# Mutations in a minibinder against the flagellar protein FliJ

Target, FliJ from an Acidobacteriota bacterium: MENQVKDFEKKITLLKETRLQLLKLHKLLVDIERENYEKDNGQITSGQFLNLLLNEENFAWLRKFSTLIVEIDEMLDLSDGYTENMIEKQFSQMRNLLDLKNADEDFKTKYQMVLQNNSEVAGKHGELKNLLASK

Starting design, an 88-residue minibinder: QPTFRQIRIVLRVFLDRVRVIGENKGDEAARALLQEFEELEEELEALEKSDDPDEKAIEELMERVVALAEAYWRLLEEEDERREERRR

A model of the two together, with the target as the first chain:
Amino acid sequence: MENQVKDFEKKITLLKETRLQLLKLHKLLVDIERENYEKDNGQITSGQFLNLLLNEENFAWLRKFSTLIVEIDEMLDLSDGYTENMIEKQFSQMRNLLDLKNADEDFKTKYQMVLQNNSEVAGKHGELKNLLASK
Amino acid sequence: QPTFRQIRIVLRVFLDRVRVIGENKGDEAARALLQEFEELEEELEALEKSDDPDEKAIEELMERVVALAEAYWRLLEEEDERREERRR
Repeated sequence: MENQVKDFEKKITLLKETRLQLLKLHKLLVDIERENYEKDNGQITSGQFLNLLLNEENFAWLRKFSTLIVEIDEMLDLSDGYTENMIEKQFSQMRNLLDLKNADEDFKTKYQMVLQNNSEVAGKHGELKNLLASK
Repeated sequence: QPTFRQIRIVLRVFLDRVRVIGENKGDEAARALLQEFEELEEELEALEKSDDPDEKAIEELMERVVALAEAYWRLLEEEDERREERRR
């Protein structure tokens, strides 16, 4: 009983930490994509970039990160609480997102390119995978 | 064309980032932005539940979403400037 409660709370703490790292990784990816777009097309306003994030198929891969971040947040906000199985599902979804073997080809191509060309993204990616494996 | 859920997801990620900024100093601009986001989220949920949402209401909502994004990125630029000044 006491060990199971302690393990549950450790999982919640880890989920919150990995969600925060996922949020930081997402910001790096968004910043890189904006910079790359502006290199090719000239500077744009933030409102124009928001429209690209929402409407352009070329940016759809970034939404996989934001969708998962919000799903975790919504789970943590449930008034009736959440279960260990729901927490494990979120961990599984984070691992699946970072596992390039199981992602669609567009996501794999774009994420692999950023991982190969940006050491900060590669470092954050590795740190997040290590955190997820520490269970 | 984005769904209301997709718009709400993007705004919640912006909100999370603003919360981190606000935690540093009780930033008044960050608190104002959080309040605006909460109002927009309520309106997005109402439009999501509407069977026949008014096209003009959608357009007006999107103008507010764009204004929020501009304020958000301005806040990020100001935070980066404050960090740079502290390092000097």

The site lay on the target's helices and combined nonpolar residues, including L23, F49, L50, L54 and V70, with the acidic D73, E74 and D77. The starting binder met it with helices 1 and 3 and its N-terminal loop. All structures and binding outcomes described here were computed, not measured.

## R19I

R19I was likely a major setback and was discarded. Binder R19, in helix 1, had no consistent contact with the target, yet the variant could not be placed reliably on FliJ. The contacts did not explain this result.

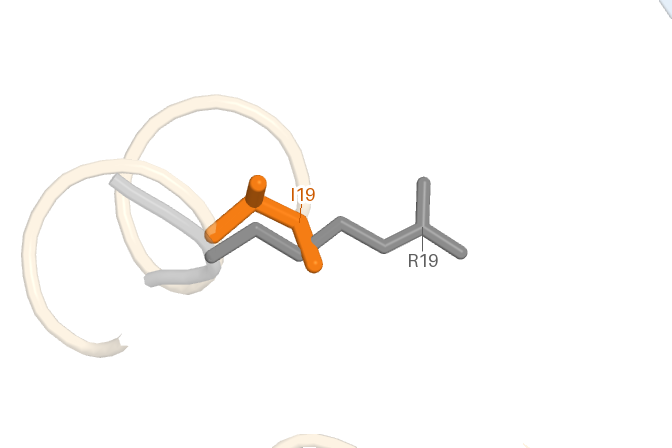
Binder R19I laid onto the earlier design's pose, with the old side chain gray and the new one orange; target residues, blue in the close-ups, were too distant to be drawn here. Here and below, any dashes link polar atoms that lie close in one sampled model; the text follows the consensus of the predictions, so the two can differ.

## A69L+W73S

In predicted binding, the A69L+W73S variant fell far short of the starting design. In helix 3, binder A69 had rested against target L50, and binder W73 against target S46 and F49. No dependable complex emerged after the changes. Losing the broad aromatic ring may have mattered, but the two effects could not be separated, and neither mutation was kept.

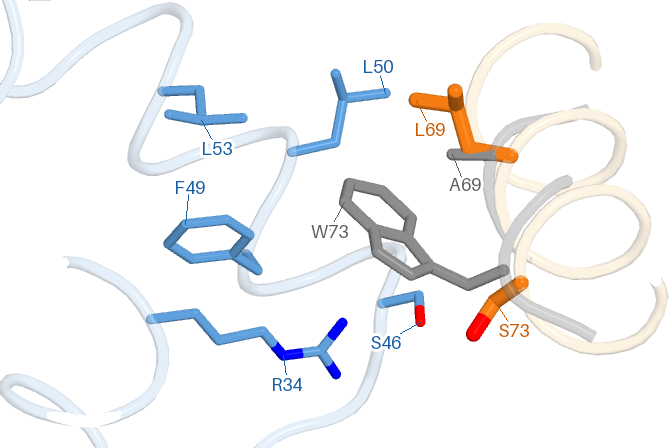
Binder A69L+W73S laid onto the earlier design's pose, with target R34, S46, F49, L50 and L53.

## E70I

With E70I, recognition of the target was predicted to deteriorate sharply. Binder E70, in helix 3, had lain against target S46 and hydrogen-bonded to the backbone of target G47. An isoleucine side chain cannot form hydrogen bonds, which may explain why the variant had no well-defined binding mode. Glutamate stayed.

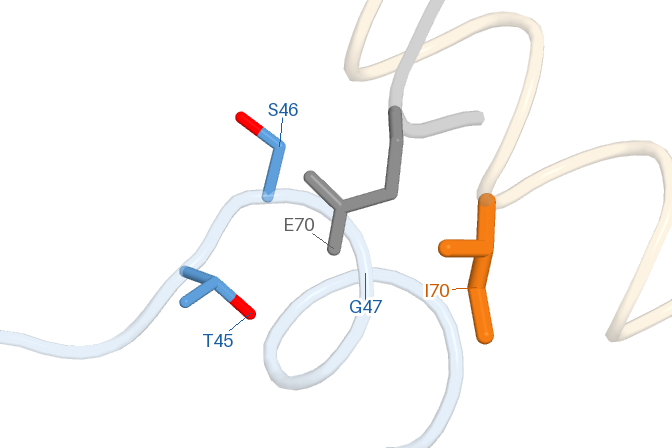
Close-up of binder E70I with target T45, S46 and G47.

## R17L

For R17L, modelled binding was stronger than that of the starting design, making this the best design so far. Binder R17, in helix 1, had contacted target L23 and K27 and hydrogen-bonded to the backbone of that L23. Leucine gave up the bond but kept both neighbours. It plausibly suited their hydrocarbon surfaces while removing a positive charge from beside the lysine.

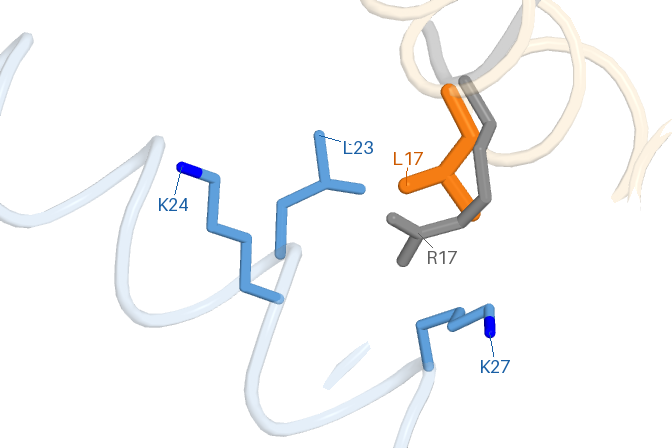
Binder R17L, shown with target L23, K24 and K27.

## P2S

P2S was likely a setback and was not adopted. Binder P2, in the N-terminal loop, had leaned on target L54 and N55, whereas serine made no lasting contact. The proline ring probably supplied both nonpolar surface and a stiffer loop.

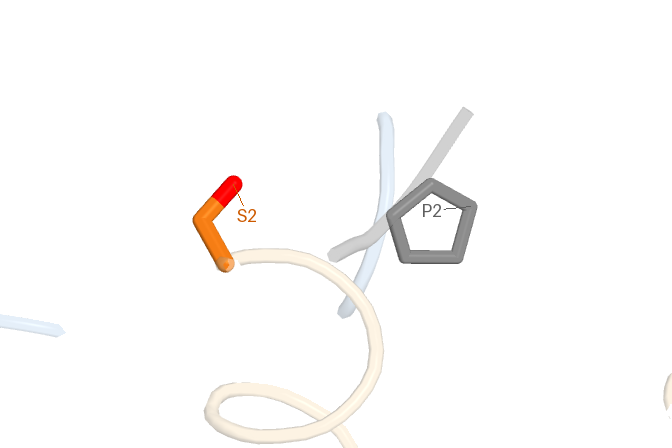
Binder P2S, with the old binder laid onto the new pose and no target residue near enough to be drawn.

## I9P

The I9P variant greatly underperformed the best design so far in predicted binding and was dropped. Binder I9, in helix 1, had nestled against target S66, T67 and V70; with proline, the binder's placement became uncertain. Proline lacks the backbone amide hydrogen that a helix relies on, so it may have distorted the helix as well as removing packing surface.

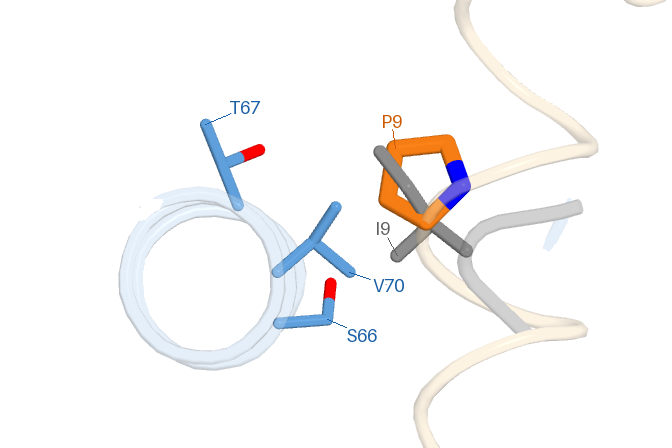
Close-up of binder I9P with target S66, T67 and V70.

## V13T+M62N

With V13T+M62N, recognition was expected to continue essentially unaltered, and the pair was not carried forward. In helix 1, binder T13 touched target L23 and S66 just as the similarly shaped valine had. In helix 3, binder M62 had only grazed target L54, and asparagine found no regular partner. Binder I9 also lost contact with target T67. Added polarity thus appeared tolerable where shape was preserved or contact had been marginal.

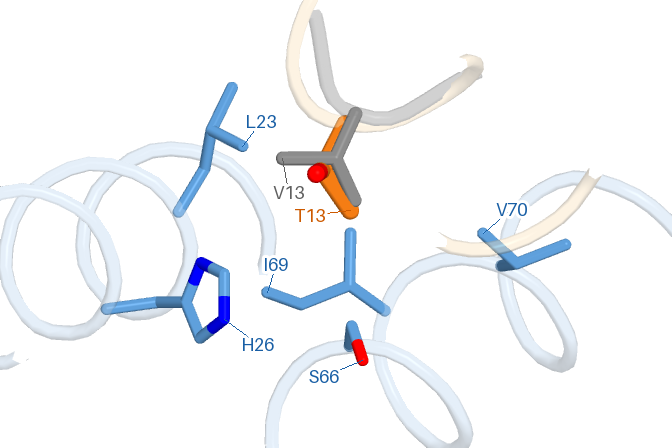
Binder V13T, shown with target L23, H26, S66, I69 and V70.

## Q1R+E70Y

For Q1R+E70Y, computed binding was much weaker than that of the best design so far, and both mutations were discarded. Binder Q1, in the loop, had made a backbone hydrogen bond to target N55, while binder E70 had sat against target S46 and G47. The variant gave no reliable complex. As with E70I, a more hydrophobic residue may have suited this spot poorly, although Q1R could also have contributed.

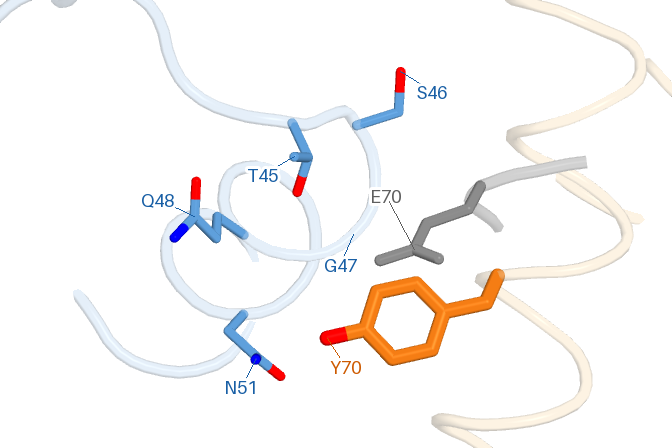
Close-up of binder E70Y with target T45, S46, G47, Q48 and N51.

## R5Y+M62A

R5Y+M62A was likely a large setback and was not kept. Binder R5, in helix 1, had formed a salt bridge with target E74, and binder M62 had brushed target L54. Tyrosine cannot supply that positive charge, and alanine has little reach. The variant's position on the target was unresolved, and neither mutation was tested alone.

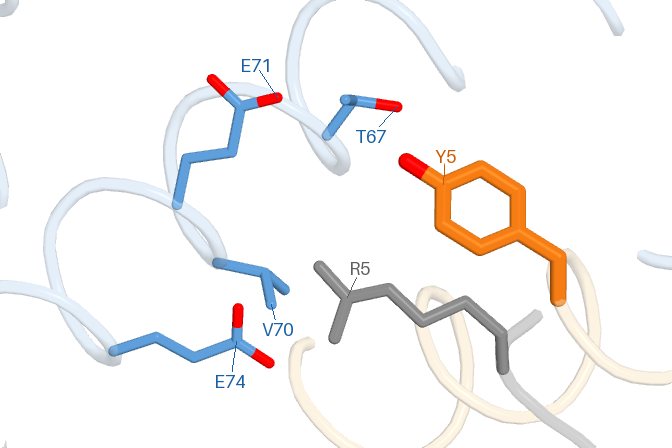
Binder R5Y, shown with target T67, V70, E71 and E74.

## W73D

The W73D variant underperformed the best design so far in modelled binding, so tryptophan remained. Binder W73 had covered target S46, F49 and L53. Aspartate retained only S46, to which it hydrogen-bonded. Elsewhere, binder V10 gained contact with target L50, and binder E70 a hydrogen bond to target T45. These additions apparently did not compensate for the lost nonpolar packing.

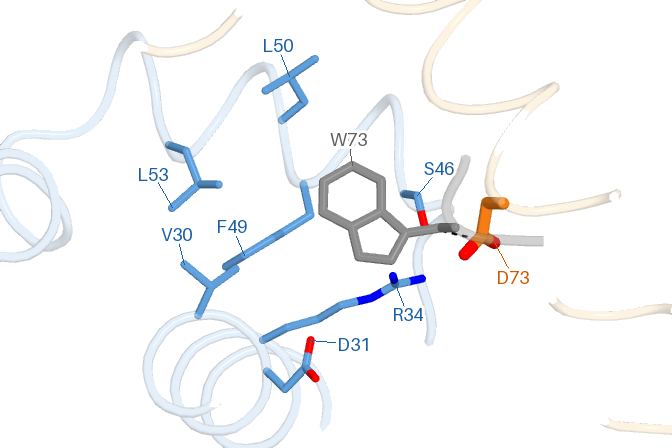
Close-up of binder W73D with target residues including R34, S46, F49, L50 and L53.

## F14N

With F14N, recognition was predicted to deteriorate severely, and the mutation was rejected. Binder F14, in helix 1, had pressed against target L50, but the smaller, polar asparagine held no persistent contact. This suggested that nonpolar cover for that leucine mattered.

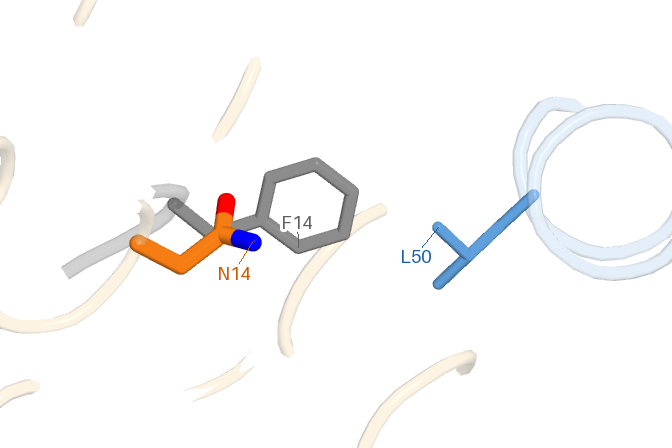
Binder F14N, shown with target L50.

## V65L

For V65L, predicted binding was stronger than that of the best design so far, and the mutation joined R17L. Binder V65, in helix 3, had scarcely reached target L50. Leucine, longer by one carbon, settled against it, probably closing a small hydrophobic gap.

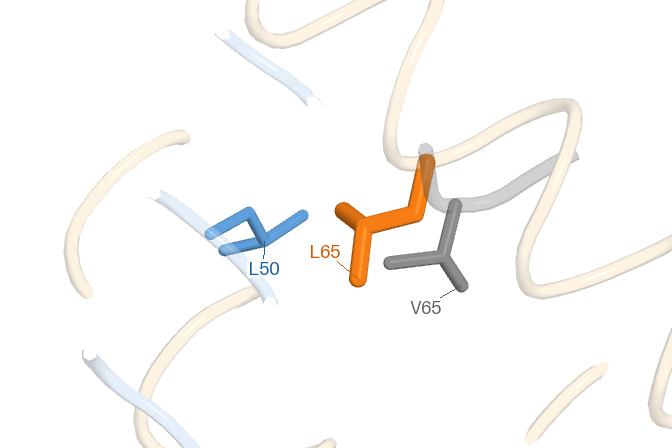
Close-up of binder V65L with target L50.

## I9L

I9L was likely a major setback, and isoleucine was retained. Binder L9 still met target S66, T67 and V70, but the salt bridge from binder R5 to target E74 disappeared. Moving the side chain's branch point may have shifted helix 1 enough to disturb that pair, even though size and hydrophobicity were conserved.

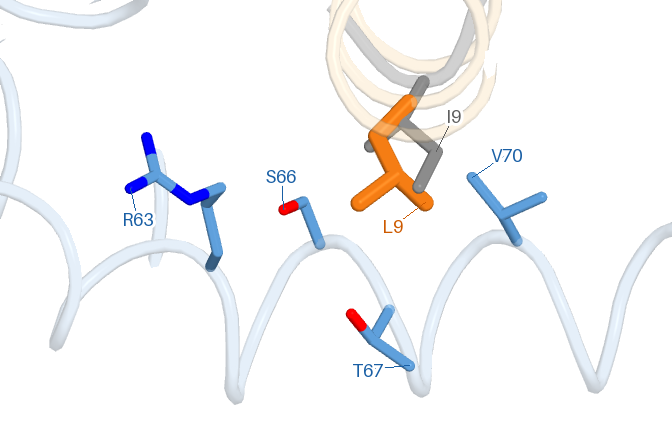
Binder I9L, shown with target R63, S66, T67 and V70.

## E63R

The E63R variant roughly matched the best design so far in computed binding and was not adopted. Neither glutamate nor arginine at this helix 3 position engaged the target consistently, which probably explained why reversing the charge mattered little.

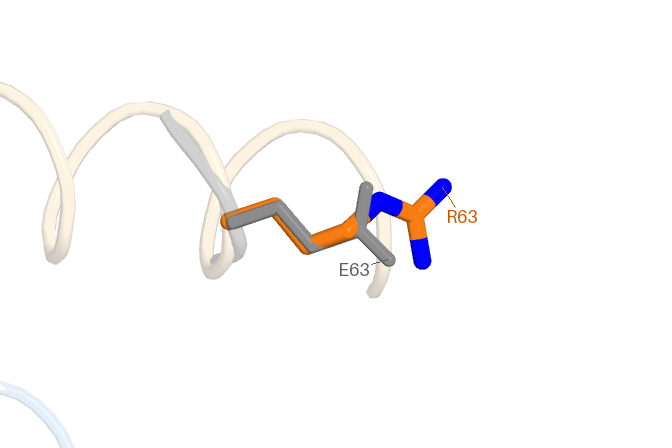
Close-up of binder E63R, with no target residue near enough to be drawn.

## R12K+A69M

With R12K+A69M, recognition was predicted to improve, and both mutations were carried forward. In helix 1, binder K12 preserved arginine's contact with target V70 and its salt bridge to target D73, but not the bridge to target D77. In helix 3, binder M69 lay against target L50, which alanine had by then only skimmed.

Binder M62 gained packing with target L50, and binder V66 with target S46 and L50. Meanwhile, binder F14 lost its contact with target L50, and binder L76 its contact with target K27. Closer seating of helix 3 was a plausible source of the gain, though neither mutation could be credited alone.

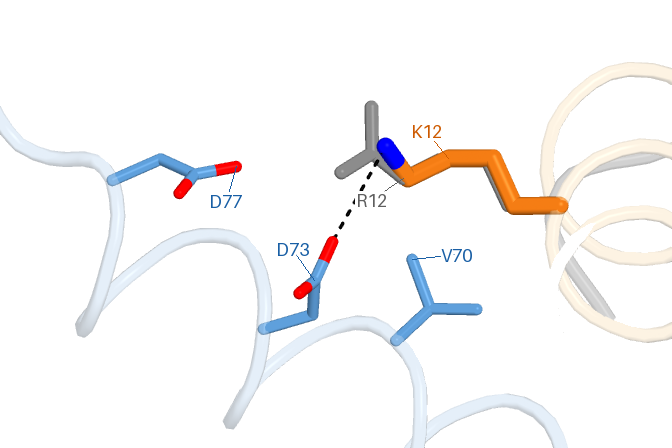
Binder R12K, shown with target V70, D73 and D77.

## V10L+V66I

For V10L+V66I, modelled binding was far weaker than that of the best design so far, and the pair was dropped. In helix 1, binder L10 added target L53 to valine's contacts with target L50 and L54. In helix 3, binder V66 had met target S46, G47 and L50, but isoleucine kept only G47. Binder M62 left target L50, while binder L76 regained target K27. The combined bulk may have pushed helix 3 out of position.

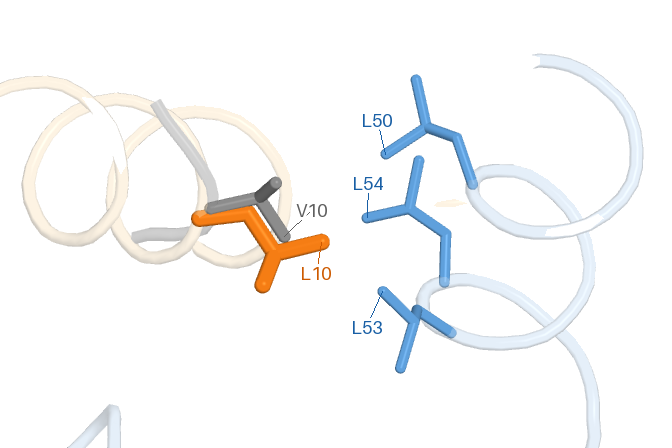
Close-up of binder V10L with target L50, L53 and L54.

## D16L+V66A

D16L+V66A was likely an improvement, and both mutations were kept. Binder D16, in helix 1, had touched target L23 and formed a salt bridge with target R19, but lay near the like charge of target D73. Leucine gave up the bridge and fitted against target L23 and D73, presumably relieving the repulsion.

Binder A66 only brushed target S46, G47 and L50, where valine had packed. Binder M62 gained contact with target L54, and binder E70 exchanged packing against target S46 for a hydrogen bond to it. The share of each mutation remained unknown.

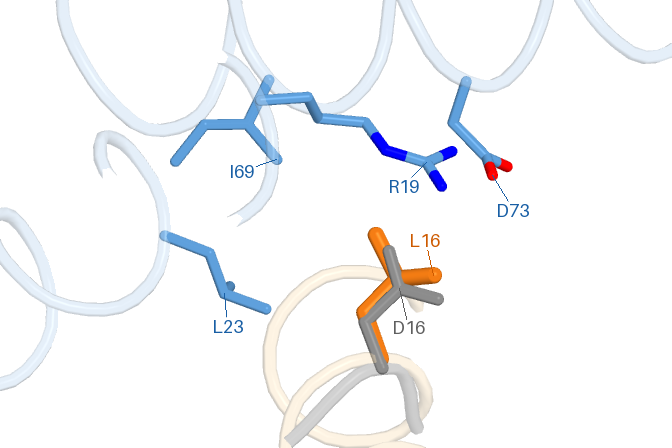
Binder D16L, shown with target R19, L23, I69 and D73.

## The final design and what the predictions favored

The best design overall carried R12K+D16L+R17L+V65L+V66A+A69M. It was predicted to bind far better than the starting design, with a confidently modelled interface.

Final sequence: QPTFRQIRIVLKVFLLLVRVIGENKGDEAARALLQEFEELEEELEALEKSDDPDEKAIEELMERLAALMEAYWRLLEEEDERREERRR

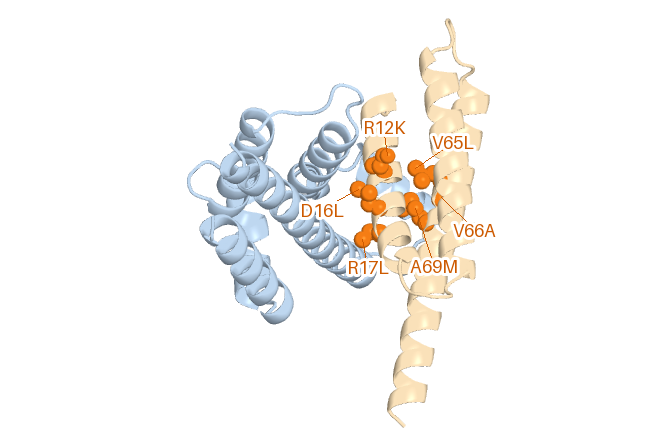
The whole final complex, with the target pale blue, the binder pale orange and side chains that differ from the start as orange spheres.

On binder helix 1, the predictions favored a largely nonpolar face: isoleucine at 9 against target S66, T67 and V70, and leucines at 16 and 17 against target L23. Binder P2, I7 and V10 covered target L54, while positive side chains at binder positions 5 and 12 paired with target E74 and D73. On helix 3, they favored long nonpolar residues around target L50 (binder M62, L65 and M69), glutamate at 70 beside target S46, and tryptophan at 73 against target F49 and R34. Support for binder K12, L16, A66 and M69 came only from paired mutations.

The predictions disfavored proline or even leucine at binder position 9, small polar replacements for binder P2, F14 or W73, isoleucine in place of binder R19 or E70, and enlarging binder positions 10 and 66 together.